Designing a minibinder against a DUF6673 domain-containing protein

The site on this Eubacteriales DUF6673 domain-containing protein poses a problem of mixed chemistry. Its mostly helical surface presents aromatic and aliphatic side chains alongside glutamates, lysines and arginines, so a binder has to cover nonpolar surface while leaving the charges either paired or exposed to water. The starting design is a 63-residue minibinder that meets the site with two helices.

Target sequence: MLKIREYEFDFDISAPGDLEKYLHSCEVMAEKEKLAPKMPTDVQDPQYMQDYYKWLSAYCKILTDWIDDVLGDGACNKLLGPKTSLSGLMNVYDDISEAATAQGNAIGQHIRKYMPNRATRRKVKVQK

Starting binder sequence: SDDDIDLLNEAIAQLPKLANAGFFAEVFVRQNGASEEVEEMAEEMREEFEELSERLREFIEDN

Co-folded model of the target and the binder:
Amino acid sequence: MLKIREYEFDFDISAPGDLEKYLHSCEVMAEKEKLAPKMPTDVQDPQYMQDYYKWLSAYCKILTDWIDDVLGDGACNKLLGPKTSLSGLMNVYDDISEAATAQGNAIGQHIRKYMPNRATRRKVKVQK
Amino acid sequence: SDDDIDLLNEAIAQLPKLANAGFFAEVFVRQNGASEEVEEMAEEMREEFEELSERLREFIEDN
């Protein structure tokens, strides 16, 4: 289970299906990002605010889609409600990334109980 | 193996960030005051995403 704020989601990075879902969700997000408008850089451009809004809207949708891809349909609405903002989406994005990383680290710590540590492994490899 | 554990942990931590290359390059470059480098940094992140995602996919398919 993956806990984000007061909610629990059926996601476990050590499950092969969920690991694949995580990778696929990131691949889909990367493809959407390639098609997203560029952030405007010239604040004196008459179109600056319109282009900024297009950029903001695109990235809010990209993040919403990713959250729902990882945690399941409706997850973003459950966590943030119907109103989305870039800052709220980024906070949930960070929470998911941190929780998935914690799951991966816990698995790594478990496996290391049965294998030589990295420092010992490096020393053996260099000396051969 | 320990290399597979390191790959898994790196991919979990980095892929979402690398997948948002344009956004995170913009945030990083603006915080450091170098706006003309955004596109170069974003392309480097996209290249790293493709490499890391392919390594993770190969790991999944091999196991």

All structures and binding outcomes here come from prediction, and none has been measured. Each candidate makes one or more swaps in the current lead, the best design up to that point, and is compared with it.

Candidate 1. N20L probably improves binding, according to the prediction. On helix 1 of the binder, Asn20 only grazes a largely hydrophobic patch, whereas Leu20 settles against the target's Met29, Glu33, Tyr59 and Tyr93. Leucine is close to asparagine in size but has no amide to strip of water, which plausibly suits these surroundings. The swap is carried forward in the new lead.

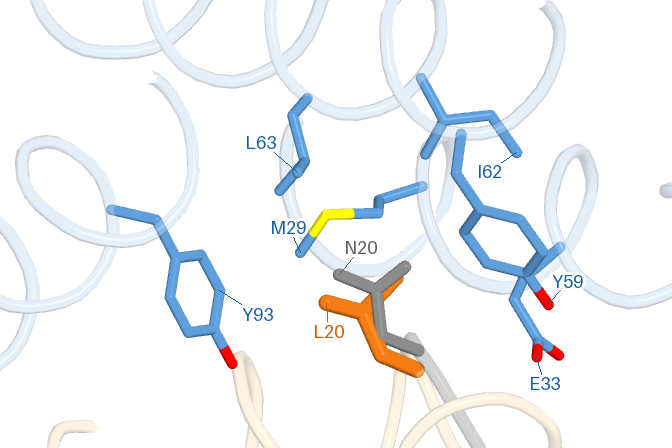
N20L, with the old side chain in gray, the new one in orange and target residues, including Met29, Glu33, Tyr59 and Tyr93, in blue. In every panel, a dashed line is a polar contact in that particular model; only those that persist from model to model count as bonds in the text.

Candidate 2. The predicted effect of I5V with V27P on binding is neutral. The binder's Ile5 lies against target Gly108, Ile111 and Arg112, of which the shorter valine reaches only Ile111. Binder position 27 has no lasting contact as either valine or proline. Proline usually strains a helix, but the pair shows no net cost, and the current lead stays.

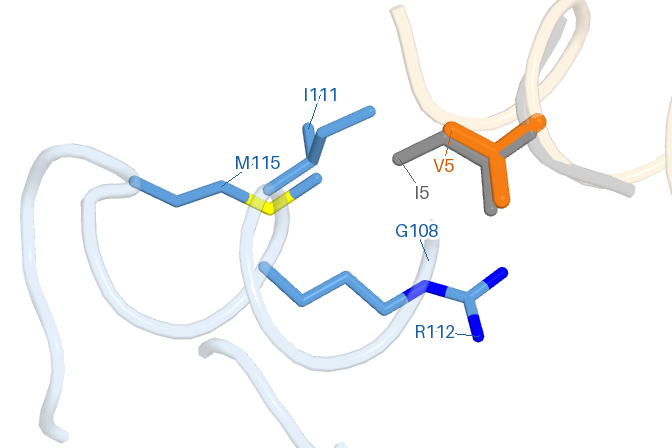
I5V beside target Gly108, Ile111, Arg112 and Met115.

Candidate 3. F24M has no appreciable effect on computed binding. The ring of binder Phe24 rests on target Met90 and Tyr93, while methionine only brushes them. Since the looser contact is tolerated, an aromatic ring seems dispensable here, at least when its replacement is also nonpolar. The swap is not kept.

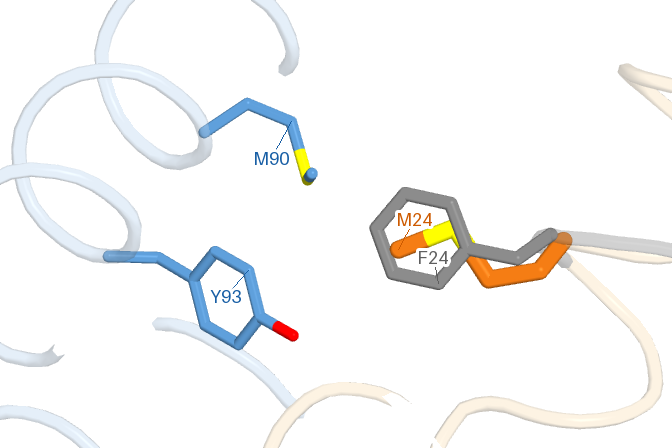
F24M with target Met90 and Tyr93.

Candidate 4. In the modelled complex, the variant with D2E and A21H binds about as favorably as the current lead. Binder Glu2 preserves the aspartate's salt bridge to target Arg112. Binder His21 makes a backbone hydrogen bond with target Glu33, which alanine hardly reaches, but binder Arg46 loses its salt bridge to that glutamate. Gains and losses may cancel, and neither swap is retained.

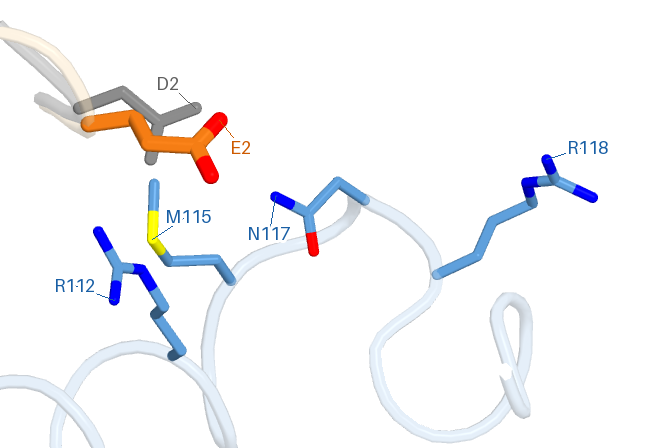
D2E near target Arg112, Met115, Asn117 and Arg118.

Candidate 5. With F23L, predicted binding is essentially unaffected. Like phenylalanine, leucine at binder position 23 nestles against target Trp55, Tyr59 and Met90 and keeps a backbone hydrogen bond to Glu33. This cluster appears to accept hydrophobic bulk whether or not it is aromatic. The current lead keeps Phe23.

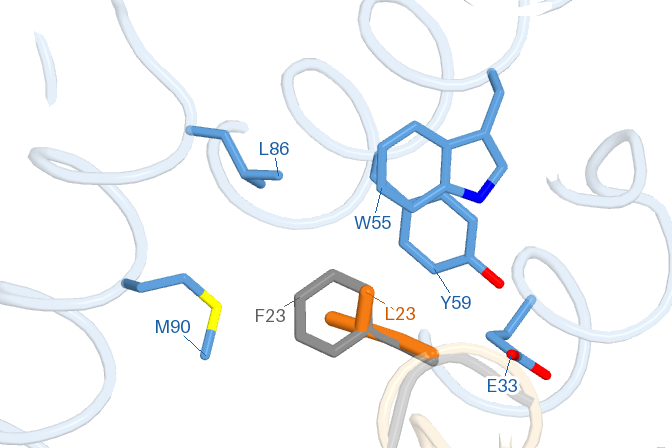
F23L among target Glu33, Trp55, Tyr59, Leu86 and Met90.

Candidate 6. R30V probably makes no difference to binding as modelled. Both arginine and valine at binder position 30 touch Met39 in a target loop, suggesting that this contact does not need a charge. Binder Glu26 gains hydrogen bonds to the target's Met39 backbone and Trp55, without a net benefit. Arg30 remains in the current lead.

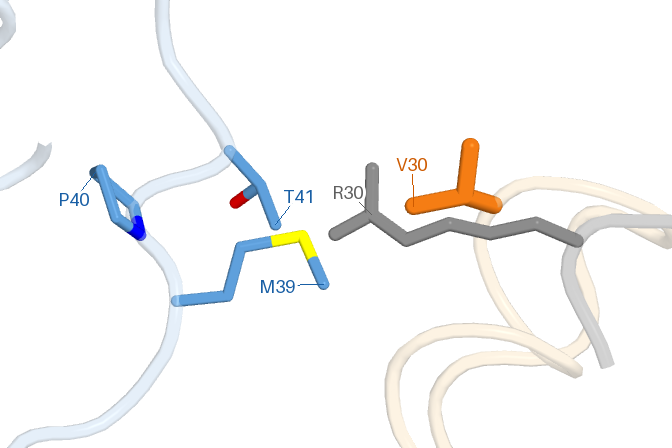
R30V next to target Met39, Pro40 and Thr41.

Candidate 7. The predicted effect of G22I on binding is severely detrimental. Binder Gly22 lies close enough to target Glu33 for a backbone hydrogen bond. With isoleucine, the binder cannot be placed reliably on the target, so there are no new contacts to interpret. A likely explanation is that a bulky, branched side chain blocks the close approach that glycine allows. The swap is dropped.

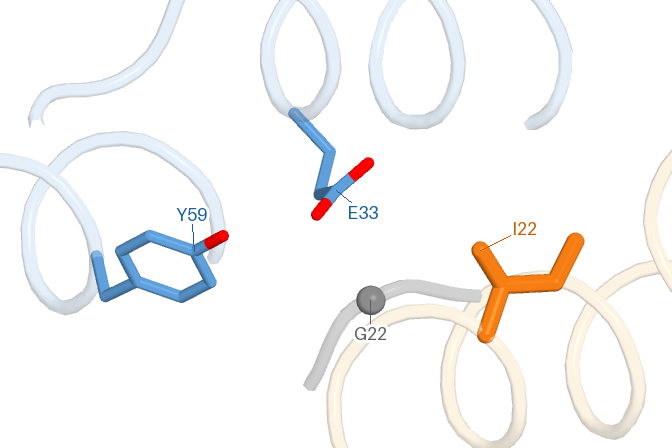
G22I with target Glu33 and Tyr59.

Candidate 8. D2E on its own is expected to leave binding about the same. This time binder Glu2 leans on target Met115 in place of the salt bridge that Asp2 makes to target Arg112. Taken with candidate 4, this suggests that the start of helix 1 can adopt different arrangements at little cost. The current lead is unchanged.

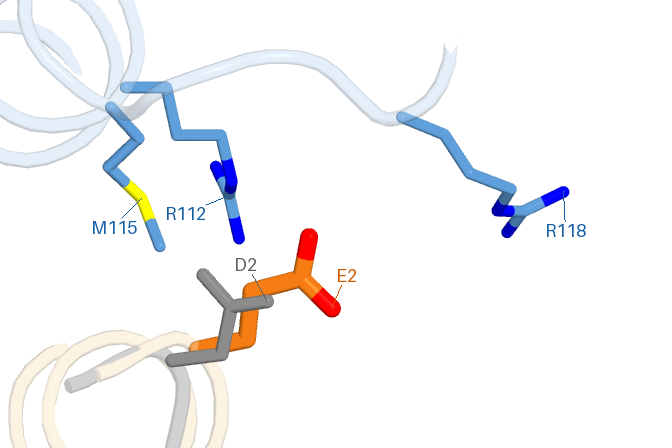
D2E alongside target Arg112, Met115 and Arg118.

Candidate 9. In the computed complex, the variant with N9E and I12V binds more favorably than the current lead. Binder Asn9 only skims target Gly104 and Asn105, while Glu9 lies against Asn105 and forms a salt bridge with Arg112. Binder Val12 retains isoleucine's contacts with target Ile13, Tyr22 and Ala100, and neighboring binder Ala13 now meets target Thr101. The new charge pair is an appealing explanation, but the smaller valine could also help the helix seat. Both swaps are carried forward.

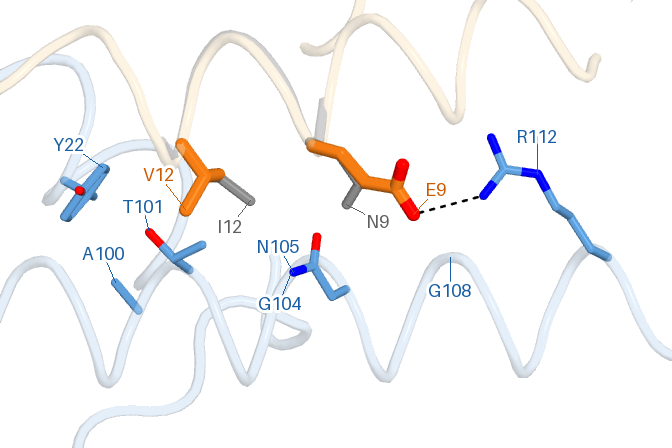
N9E and I12V with target residues including Tyr22, Ala100, Asn105 and Arg112.

Candidate 10. With V38G, predicted binding improves. Position 38, on binder helix 2, has no persistent target contact before or after, so direct contacts do not explain the result. Elsewhere, binder Phe23 reaches target Leu86, and binder Glu26 engages target Lys38 and the Met39 backbone, while binder Phe24 and Arg30 lose their hold on target Tyr93 and Pro40, respectively. A small shift of the helices may be responsible. This candidate becomes the current lead.

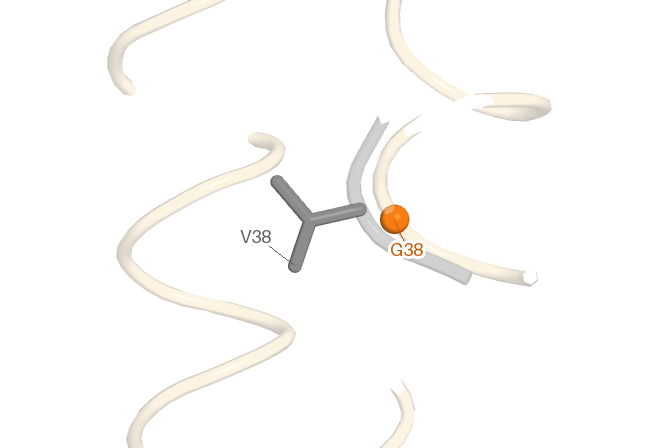
V38G on the binder, with no target residue near enough to be drawn.

Candidate 11. L15V probably impairs binding, going by the prediction. Either side chain at binder position 15 touches target Cys26. However, binder Ala19 trades target Met29 for Cys26, and binder Glu50 loses its salt bridge to target Lys34. Valine is shorter, branches next to the backbone and is less suited to a helix, so it may disturb how the binder sits. Leu15 stays.

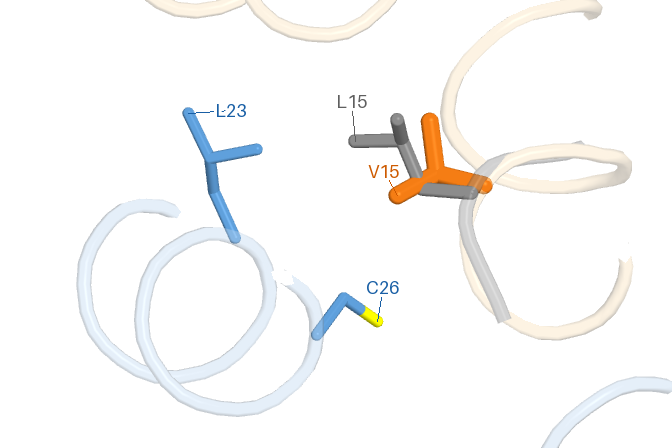
L15V beside target Leu23 and Cys26.

Candidate 12. The computed effect of V12I with E26N on binding is detrimental. Restoring binder Ile12 keeps valine's contacts and adds target Leu19. Binder Asn26, however, holds on to nothing, where Glu26 lies along target Lys38 and Met39 and hydrogen bonds to Trp55 and the Met39 backbone. The shorter, neutral side chain is the likelier cause, although the swaps are not separated. Neither is kept.

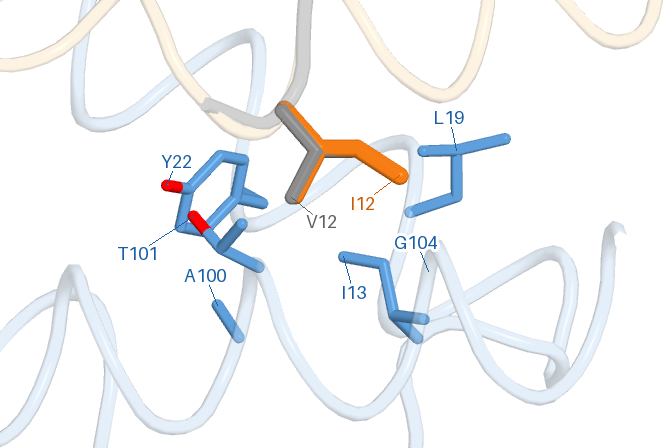
V12I among target residues including Ile13, Leu19, Tyr22 and Ala100.

Candidate 13. L15Q with R30M is predicted to weaken binding greatly. Binder positions 15 and 30 still meet target Cys26 and Met39, respectively, but on binder helix 2, Arg57 leaves target Leu23 and Ile60 leaves target Leu19. A polar amide in place of Leu15 may unsettle the nonpolar packing that positions that helix, though a contribution from Met30 cannot be excluded. The current lead stands.

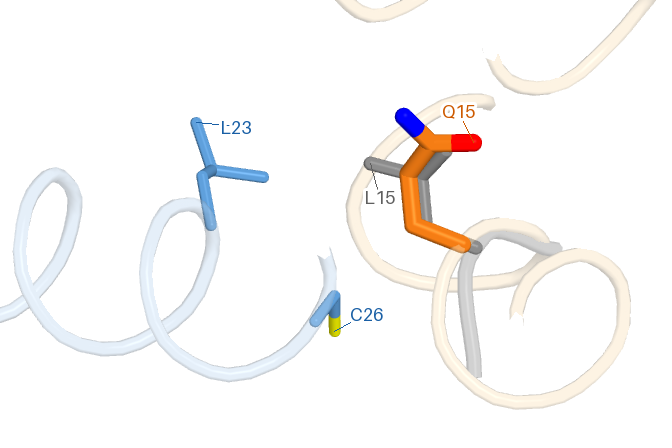
L15Q with target Leu23 and Cys26.

Candidate 14. Modelled with the target, the I60N variant binds less favorably than the current lead. Binder Ile60, near the end of helix 2, covers target Leu19. Asparagine still touches that leucine and adds a hydrogen bond to target Glu20. Such a bond competes with water and apparently does not repay the loss of a hydrophobic partner for Leu19. The swap is set aside.

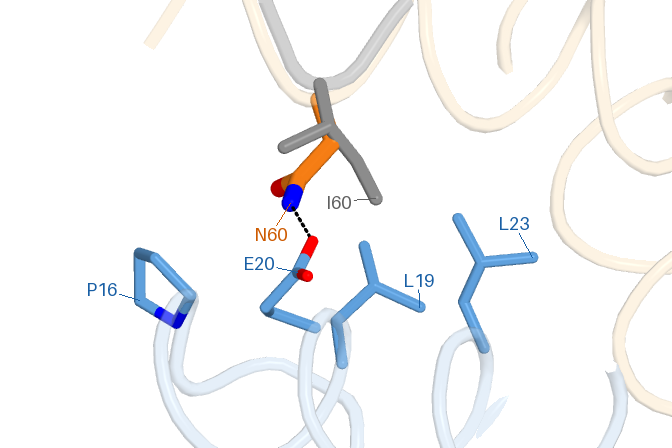
I60N near target Pro16, Leu19, Glu20 and Leu23.

Candidate 15. With E9R and L15M together, predicted binding suffers. Binder Arg9 hydrogen bonds to target Asn105, but puts a positive charge beside target Arg112, where Glu9 makes a salt bridge. Binder Met15 keeps target Cys26 and also reaches Leu23. Charge repulsion is a reasonable explanation, although methionine may carry its own cost. Neither swap goes forward.

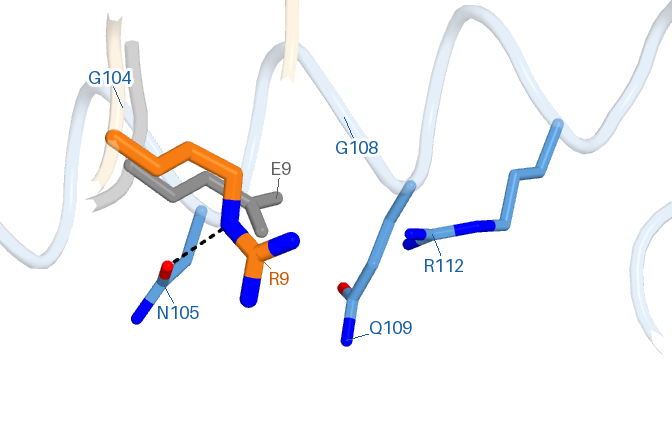
E9R with target Gly104, Asn105, Gly108, Gln109 and Arg112.

Candidate 16. L20Y probably impairs binding as computed. In the current lead, binder Leu20 sits against target Met29 and Tyr93. Tyrosine keeps Met29, gives up Tyr93 and extends to target Tyr59, Ile62 and Leu63, with a hydrogen bond to the Tyr59 backbone. The wider contacts do not explain the decline, which may reflect crowding or the cost of burying a hydroxyl. Leucine, favored over both asparagine and tyrosine, stays.

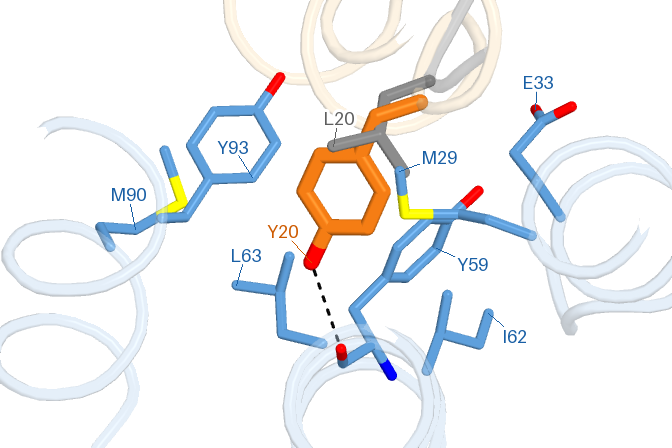
L20Y among target residues including Met29, Tyr59, Ile62, Leu63 and Tyr93.

Candidate 17. The predicted effect of L15I with A19L on binding is strongly detrimental. Binder Ile15 still touches target Cys26, and binder Leu19 adds Cys26 to alanine's contacts with target Met29 and Ala30. Between them, binder Pro16 comes away from target Cys26 and Trp66, and binder Lys17 loses its backbone hydrogen bond to target Tyr93. Extra bulk at position 19, altered branching at 15, or both may lever the helix out of place. Both swaps are dropped.

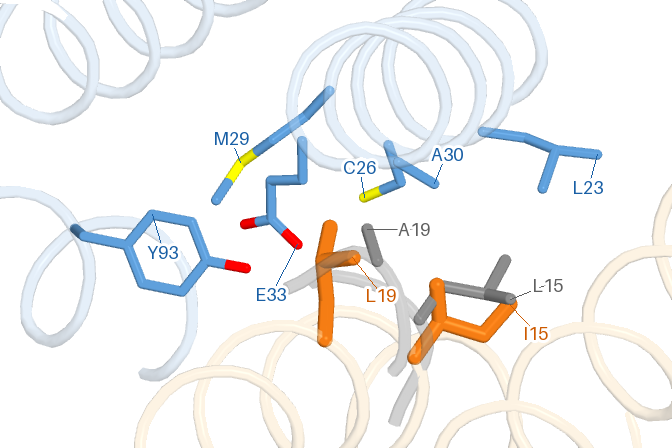
L15I and A19L with target residues including Leu23, Cys26, Met29 and Ala30.

Candidate 18. In the modelled complex, the variant with A19V and R30F binds far less favorably than the current lead. Binder Val19 keeps target Met29 and Ala30, while binder Phe30 meets target Thr41 instead of Met39. Along helix 1, the binder's Pro16, Leu20 and Gly22 lose contacts with target Trp66, Met29 and Glu33, respectively. The resemblance to candidate 17 suggests crowding at binder position 19, but neither candidate isolates it. These swaps are not kept.

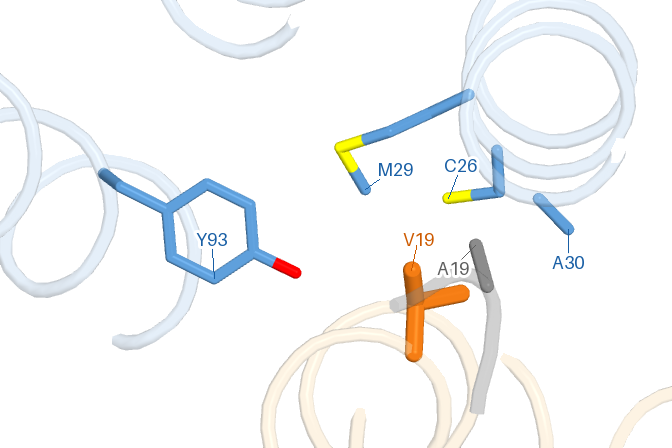
A19V beside target Cys26, Met29, Ala30 and Tyr93.

The best design overall is candidate 10, which carries N9E, I12V, N20L and V38G. It is predicted to bind far better than the starting design, and its interface is modelled with confidence.

Final binder sequence: SDDDIDLLEEAVAQLPKLALAGFFAEVFVRQNGASEEGEEMAEEMREEFEELSERLREFIEDN

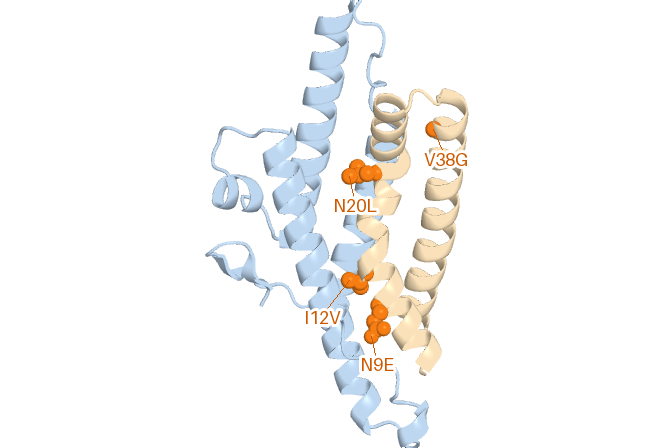
The final complex, with the target in pale blue, the binder in pale orange and the side chains that differ from the start as orange spheres.

The predictions favor a binder whose first helix lays closely fitted nonpolar side chains along the target. Binder Val12, Leu15 and Pro16 cover the region around target Tyr22 and Cys26, and Ala19, Leu20 and Phe23 continue across target Met29, Tyr93 and Trp55. Leucine is the preferred residue among those tried at binder positions 15 and 20, while positions 23 and 24 tolerate leucine and methionine, respectively. Binder position 22 is best left as glycine and, on less direct evidence, 19 as alanine. Helix 2 adds hydrophobic cover through Phe49, Leu56 and Ile60, and glycine is favored over valine at 38 despite making no lasting contact.

Around this core, the favored designs pair binder Glu9 with target Arg112 and extend binder Glu26 to target Trp55 and the Met39 backbone, although the evidence for both comes from paired swaps. The predictions argue against added bulk at binder positions 19 and 22, polar side chains at 20 and 60, replacing Leu15, and probably a positive charge facing target Arg112. An extra contact or hydrogen bond is not enough by itself to improve predicted binding.